# Editing a minibinder against a Bacillota tetraphosphatase

The target is bis(5'-nucleosyl)-tetraphosphatase (symmetrical) from Bacillota, or possibly one domain of it.

Target sequence: MIDNYKNKLKSTLSEKRYKHSLGVCDEAVKLAEKYGADTEKAYTAGILHDCAKGYDTDEQIKLCQKYGVVLDDITLACKPVIHAPLGAKIAKAEYGVNDKDVLDAIMCHTVAKENMSLLDKIIYIADMIEPMRDFDGVEELRKAAYENIDRAFILGLKQSIVFNAQKNKIIHPNTLSAWNYMLMNGK

Starting binder sequence: SDELLDHMSPYMKERYRELKQELLEAAASGGGSGSFDSSSAAFRAALRSLQNFLESVLRDEEDVKYPQ

Folding the sequences together gives this model.
Amino acid sequence: MIDNYKNKLKSTLSEKRYKHSLGVCDEAVKLAEKYGADTEKAYTAGILHDCAKGYDTDEQIKLCQKYGVVLDDITLACKPVIHAPLGAKIAKAEYGVNDKDVLDAIMCHTVAKENMSLLDKIIYIADMIEPMRDFDGVEELRKAAYENIDRAFILGLKQSIVFNAQKNKIIHPNTLSAWNYMLMNGK
Amino acid sequence: SDELLDHMSPYMKERYRELKQELLEAAASGGGSGSFDSSSAAFRAALRSLQNFLESVLRDEEDVKYPQ
């Protein structure tokens, strides 16, 4: 089953995107071990989180229609984030993933959402800190990830919000909802 | 180029071949004369699809270092 995921991903993902997916998978398992989350779910969500990235933007939009992924106006204005909800549908339809926790973690790994589960936070952070990532602030985030996952998640959301604002890019409402949710609940 | 192909998965290479073929077919469908027609709506749509594909390949190679 897991070797089947790797073979199918290799046929669709670029080599670098595949290596990124392996890195996220390894990081997610380590974080799951540290924080007491299900390591098999962390592995599955990690390895498959970018499974829609083998398709270009035009293909992803068509596949959203095929699998019933509703794209509102703000999400269509943020086309790079489409692969997360589409990836959850692809993981179910083409990789046989039926676990709701795994599918939810894939679905929200780009823009987050309010009240994310521990697994959701682990996948979000693993995606930001895996060894191939090389951006300003990544070392601070890697350190935080292995000290306190909620603090790391807050830091990751902050970095995303600041980055997008500085680049005059749309900030997705779910990212802001996640940020406000964490602050309102004393995190 | 050979560098760009080195970054493509098997699926991406097949998709690339399909998009090039669609563009050639759209160009060859000149009305009545059989002439090349690079101004048709079909040709422009095929060209946009190929451009979007190539942009996606290049962006994917760069974005692996930076989160979305």

All structures and binding changes described here are computed predictions, and none has been confirmed by measurement.

## Design 1: F53H+D60E+K65M

In the starting binder, our first parent sequence, F53 rests on target D56, D60 hydrogen-bonds to target S14 and pairs with R17, and K65 bonds backbone to backbone with target D134.

If these edits are made, binding is predicted to be far poorer. No reliable pose emerges, so we cannot tell which edit is responsible. The parent sequence stays.

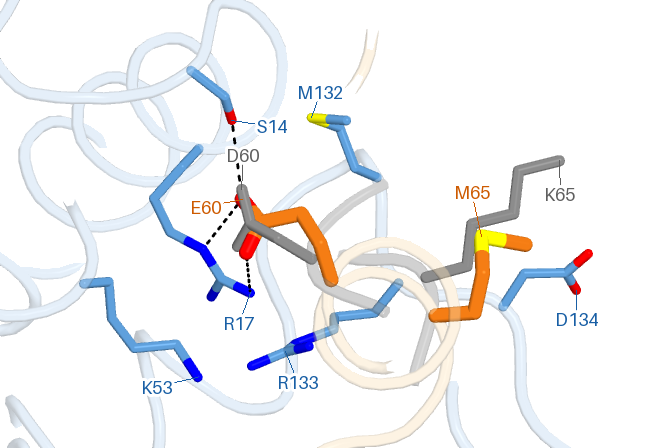
D60E and K65M near target S14, R17 and D134, with old side chains gray, new ones orange and target residues blue. These views use one predicted model apiece and draw its polar contacts as dashes; the text counts only contacts that most of the models share.

## Design 2: S56G+E61Y

Binder S56 lies against target D56, and binder E61 forms a salt bridge with target K16.

The pair appears to impair predicted binding and is dropped. Neither new residue holds a steady contact, and binder S9 trades target S11 and T12 for G54. Glycine may also weaken the helix.

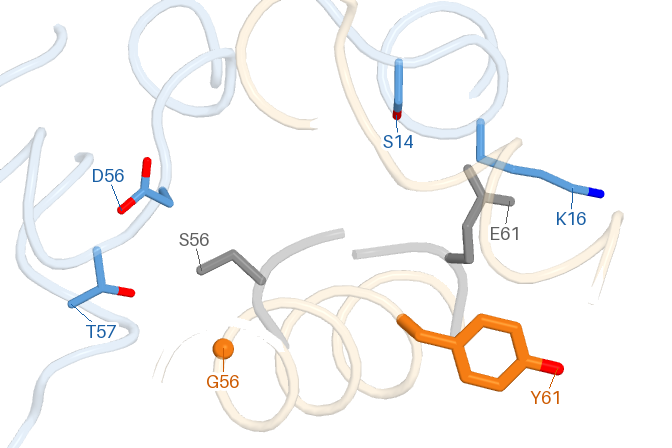
S56G and E61Y with target S14, K16, D56 and T57.

## Design 3: D60K+E61W

These edits replace the binder acids that pair with target R17 and K16.

Predicted affinity falls far below that of the parent sequence, which we keep. The pose shifts: W61 spreads across target K16, R17, H20, M132 and R133, while K60 finds no steady partner. Presenting a lysine to this basic patch, with both acids gone, probably costs more than the packing repays.

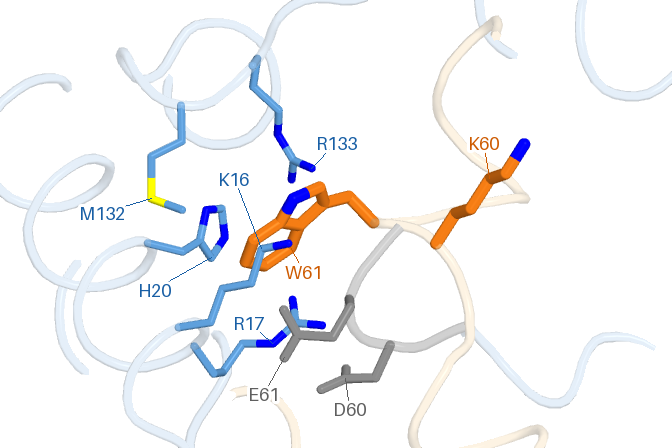
D60K and E61W near target K16, R17, H20 and M132, with the old binder laid onto the new pose.

## Design 4: P10Q+R15Y+K65M

Binder P10 touches target S11, R15 forms salt bridges with target D56 and E59, and K65 meets the target's D134 backbone.

With these edits, binding is expected to be far weaker, and they are discarded. There is no trustworthy pose to inspect. Losing the R15 charge is a plausible cause, though K65M also featured in design 1.

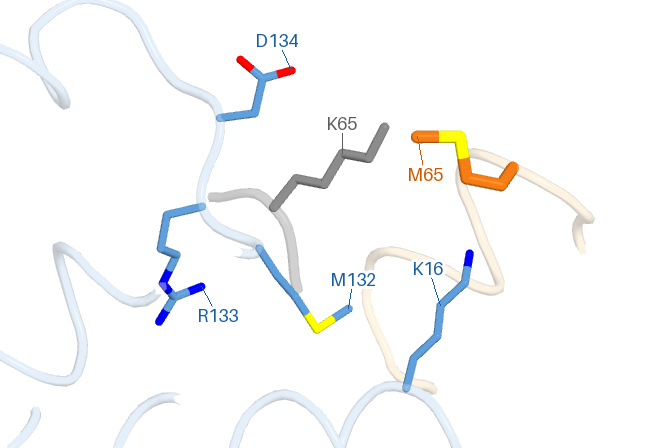
K65M near target M132, R133 and D134, with the variant laid onto the earlier pose.

## Design 5: Y11M+V64S

Binder Y11 packs against target T12, Y55 and E59, hydrogen-bonding to the last. Binder V64 sits on target K16 and M132.

The edits appear to leave modelled binding about the same and are not retained. M11 loses E59 but still covers T12 and Y55, while S64 gives up the packing. Both keep their backbone bonds, to target S11 and R133 respectively, which may explain the tolerance.

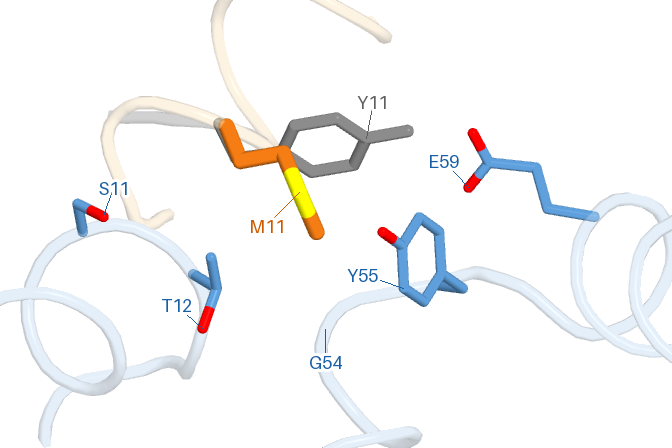
Y11M with target S11, T12, G54, Y55 and E59.

## Design 6: M12L+D63W

Binder M12 lies over target S14 and G54, and D63 makes a backbone hydrogen bond to target R133.

Predicted affinity is diminished, so the parent sequence stands. W63 covers the target patch W61 reached in design 3, and again the pose shifts. L12 moves to target D56, and binder S9 leaves target S11 and T12. Accommodating tryptophan may displace the rest of the interface.

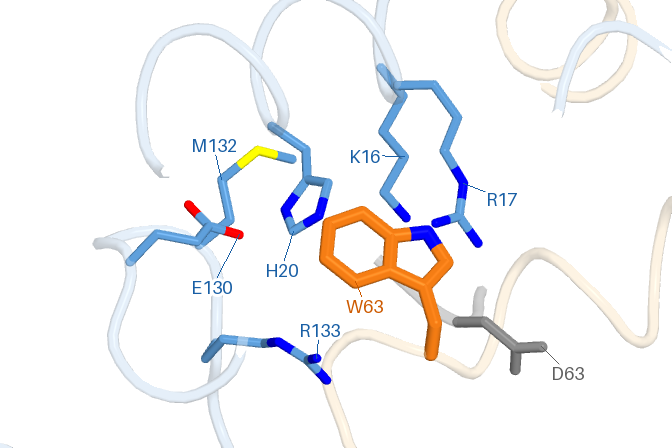
D63W with target K16, R17, H20, M132 and R133.

## Design 7: E61A+P67R

Binder E61 pairs with target K16, while P67, in the binder's tail, packs against target M128 and F135.

If both are changed, predicted binding is comparable, and the parent sequence remains. A61 only grazes K16, while R67 keeps proline's partners and adds target R133. Either the salt bridge is dispensable or the added packing offsets its loss.

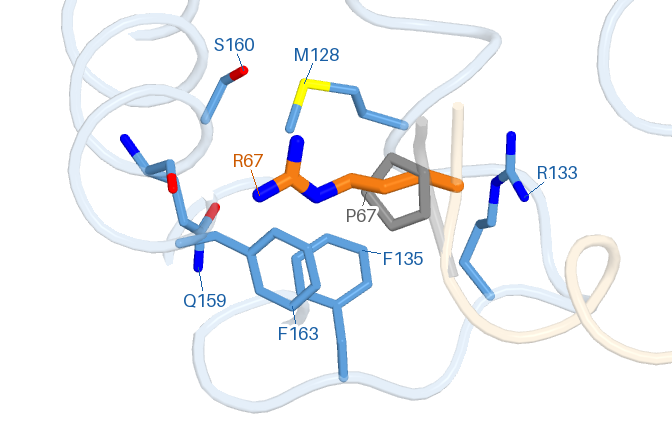
P67R with target M128, R133 and F135.

## Design 8: K65R+Q68M

Binder K65 holds target D134 through the backbone, and the terminal Q68 just brushes target K53, P80 and N164.

These edits appear to have little effect on predicted binding and are set aside. R65 adds a salt bridge to D134, and M68 settles on P80. Contacts near a presumably mobile terminus may be worth little.

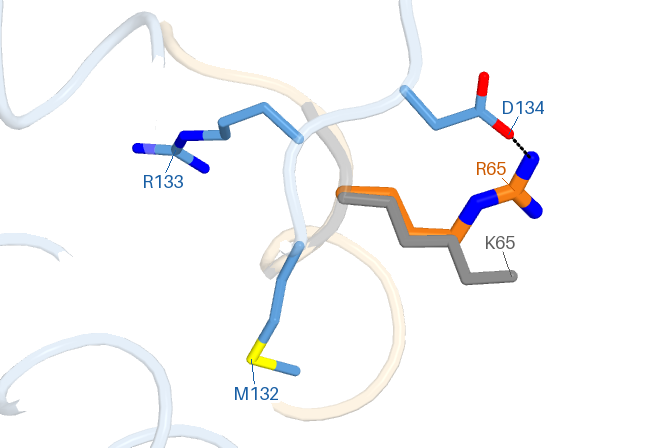
K65R with target M132, R133 and D134.

## Design 9: S9F+V64Q

Binder S9 hydrogen-bonds to the backbone of target S11 and T12, and V64 packs against target K16 and M132.

Computed affinity drops sharply, and the parent sequence is kept. No dependable pose forms. Phenylalanine lacks serine's hydroxyl and may not fit against the target backbone, but glutamine could also be responsible.

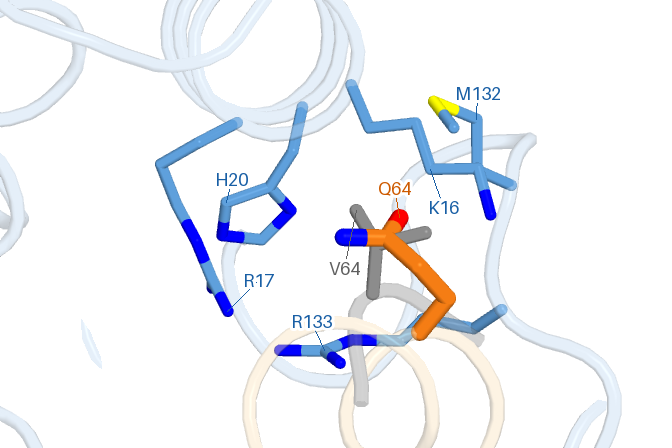
V64Q with target K16, R17, H20, M132 and R133.

## Design 10: E61D+V64I

Binder E61 and V64 both touch target K16, with V64 also reaching M132.

With this pair, binding is predicted to be better, and it becomes the parent sequence. D61 preserves the salt bridge, I64 extends its packing to target R17 and H20, and binder S56 gains a hydrogen bond to target T57. Isoleucine plausibly fills more of the patch without crowding it, although neither edit is tested alone.

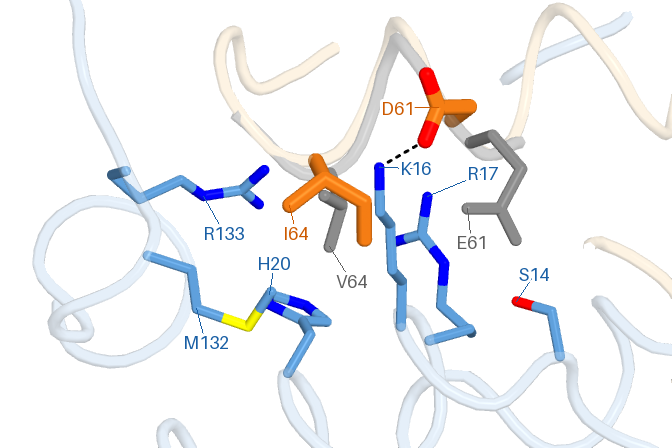
E61D and V64I with target K16, R17, H20 and M132.

## Design 11: Y11H+V57R+D63E

Binder Y11 contacts target S11, T12, Y55 and E59, and V57 has no steady partner. In this parent sequence, binder D63 pairs with target K53 as well as bonding to R133.

The edits appear to improve predicted binding, and all are carried forward. H11 keeps the hydrogen bonds to S11 and E59, E63 keeps both its partners, and R57 reaches the target's K53 backbone. Binder H7 also gains a bond to target E15. These added polar contacts may account for the gain.

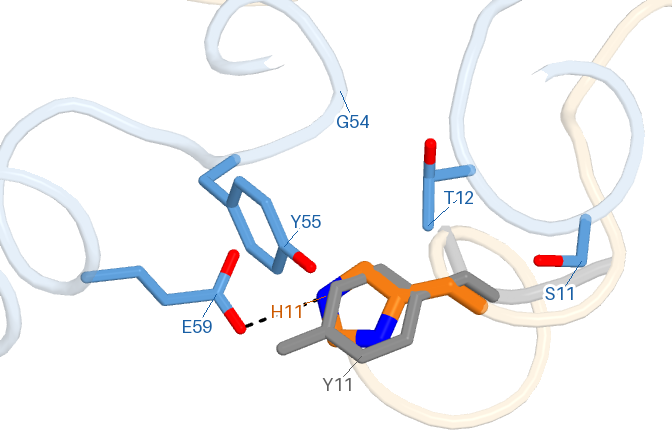
Y11H with target S11, T12, Y55 and E59.

## Design 12: S56I+Y66A

Binder S56 now hydrogen-bonds to target T57 while resting on D56, and Y66 packs against target F135 and F163.

Modelled affinity is lower, so neither edit is kept. I56 loses the T57 bonds, A66 loses F135, and binder N52 and R57 release target D58 and K53. New contacts around the tail seem insufficient to compensate.

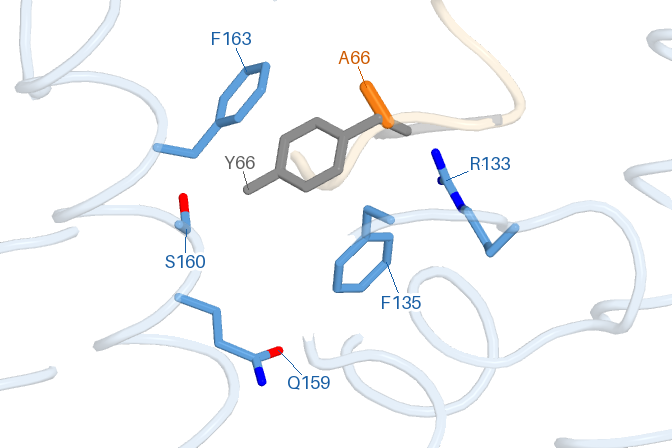
Y66A with target R133, F135 and F163.

## Design 13: H7N+S49K

Binder H7 packs against and hydrogen-bonds to target E15, while S49 is only marginally in contact with target D58.

If these edits are made, binding is expected to be stronger, and they join the parent sequence. N7 bonds to the backbone of target E15 and K16, and binder R59 gains a bond to target T57. The compact amide may suit this exposed backbone. K49 hardly reaches D58, though longer-range attraction could contribute.

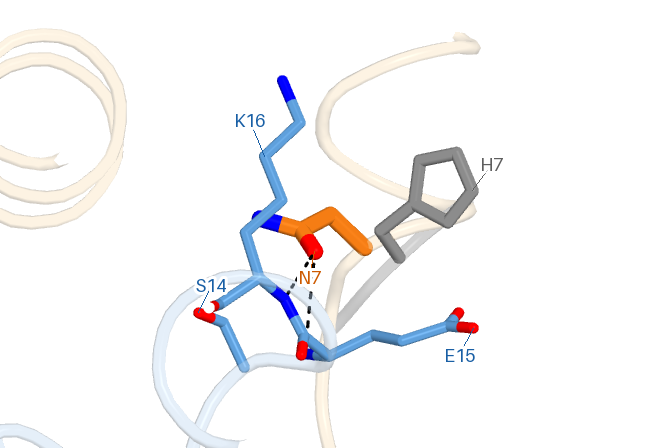
H7N with target S14, E15 and K16.

## Design 14: S56Y+D61Q

Binder S56 contacts target D56 and T57, and D61 pairs with target K16.

The pair appears to leave predicted binding level and is not adopted. Y56 packs along target D56, T57 and Q60, hydrogen-bonding to Q60, while Q61 scarcely meets K16. Binder R59 and D60 lose their bonds to target T57 and S14, so gains and losses may cancel.

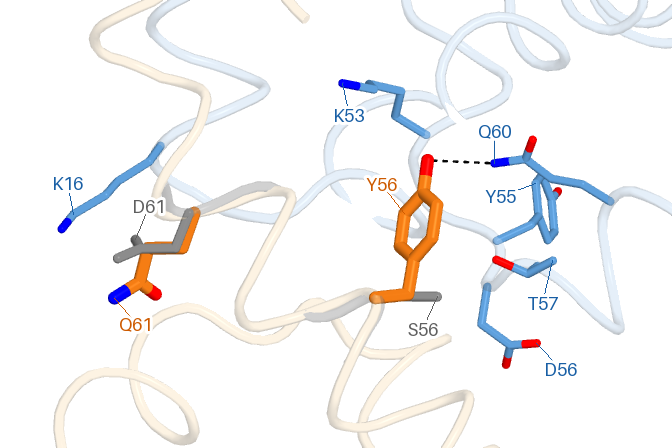
S56Y and D61Q with target K16, D56, T57 and Q60.

## Design 15: M12Q+S39K

Binder M12 packs against target L13, S14 and G54, whereas S39 makes no lasting contact.

Predicted affinity is roughly retained, and the parent sequence is unchanged. Q12 hydrogen-bonds to the backbone of target T12 and G54, apparently replacing some packing with polar contacts. K39 finds no partner, and binder R57 loses target K53.

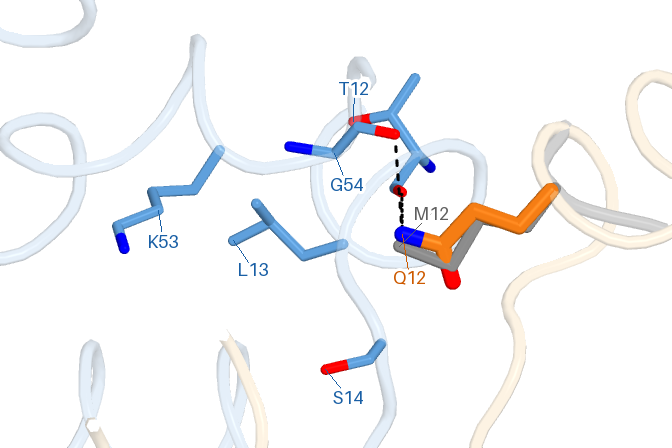
M12Q with target T12, L13, S14 and G54.

## Design 16: Y16F+D61E

Binder Y16 has no steady target contact, and D61 pairs with target K16.

With these edits, binding is predicted to be comparable, so the parent sequence holds. F16 stays off the interface and E61 keeps the salt bridge. Acid length seems unimportant here, which hints that V64I mattered more in design 10.

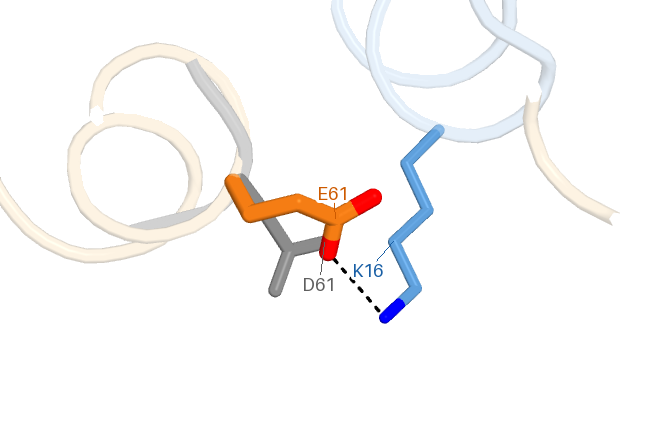
D61E with target K16.

## Design 17: G32A+F36N+A41R

None of these binder residues, in a loop and the following helix, steadily touches the target.

The edits appear to make little difference to computed binding and are left out. The replacements also stay off the interface, which probably explains the result.

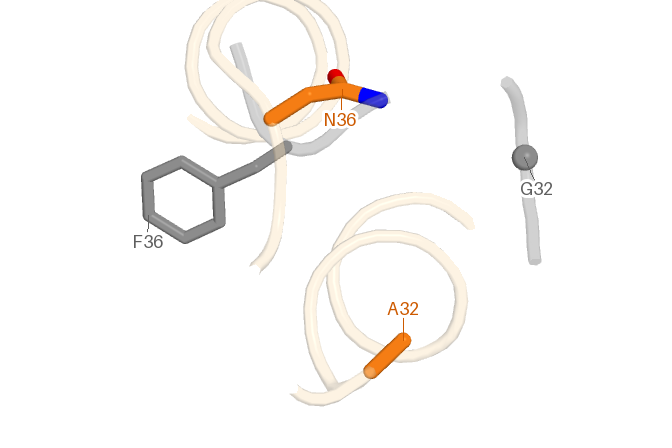
G32A and F36N, with the old binder laid onto the new pose and no target residue near enough to draw.

## Design 18: R15L+E63V

Binder R15 forms salt bridges with target D56 and E59, and E63 forms one with target K53.

Predicted affinity is greatly diminished, and the edits are rejected. L15 only skims the acids, V63 keeps just its backbone bond to target R133, and binder S9 and H11 lose their bonds to target S11. Removing charge complementarity probably loosens the wider interface, though the edits cannot be separated.

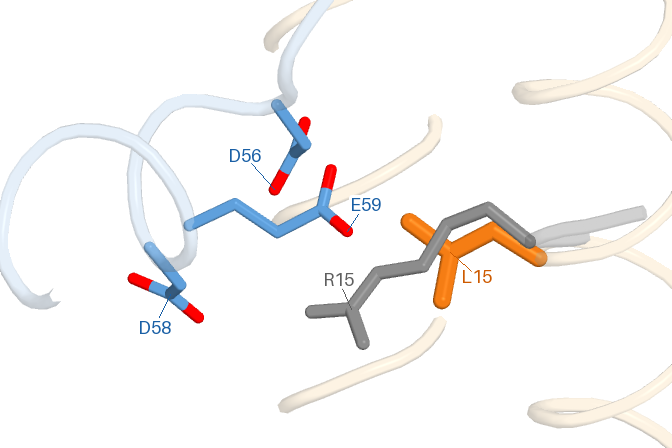
R15L with target D56, D58 and E59.

## What this target wants from a binder

The best design is design 13, which carries H7N+Y11H+S49K+V57R+E61D+D63E+V64I and is predicted to bind far better than the start.

Its sequence: SDELLDNMSPHMKERYRELKQELLEAAASGGGSGSFDSSSAAFRAALRKLQNFLESRLRDDEEIKYPQ

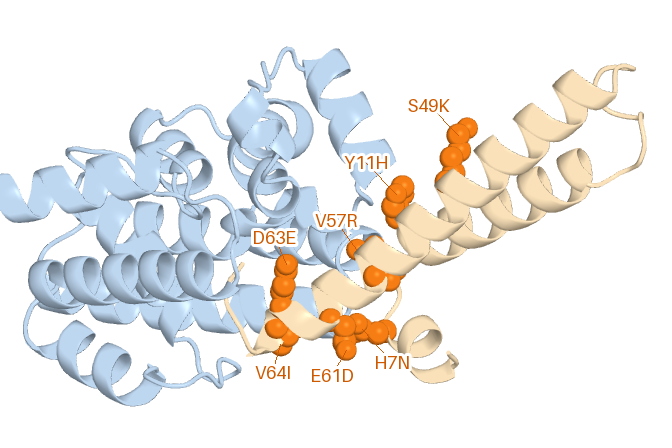
The final complex, with the target pale blue, the binder pale orange and side chains differing from the start as orange spheres.

The predictions favor matched charges: binder R15 against target D56 and E59, binder D60 against target R17, and an acid at binder 63 near target K53. Every design replacing R15 or D60 fares far worse, even with glutamate at 60, though always alongside other edits. Binder 61 accepts either acid and tolerates alanine or glutamine.

They also favor polar side chains that reach the target's backbone: binder N7 at target E15 and K16, S9 at S11 and T12, S56 at T57, and R57 at K53. Binder 11, 63, 64 and 65 add main-chain bonds to target S11, R133 and D134. Histidine suits binder 11, and 12 takes methionine or glutamine.

For packing, the models prefer a moderate hydrophobic residue such as isoleucine at binder 64, against target K16, R17 and M132, with binder Y66 and P67 covering target F135. They argue against aromatics at binder 61 or 63 and, less conclusively, phenylalanine at 9, methionine at 65, and glycine or isoleucine at 56. Extra contacts bring no predicted benefit when the binder loses its footing on target S11 and T12.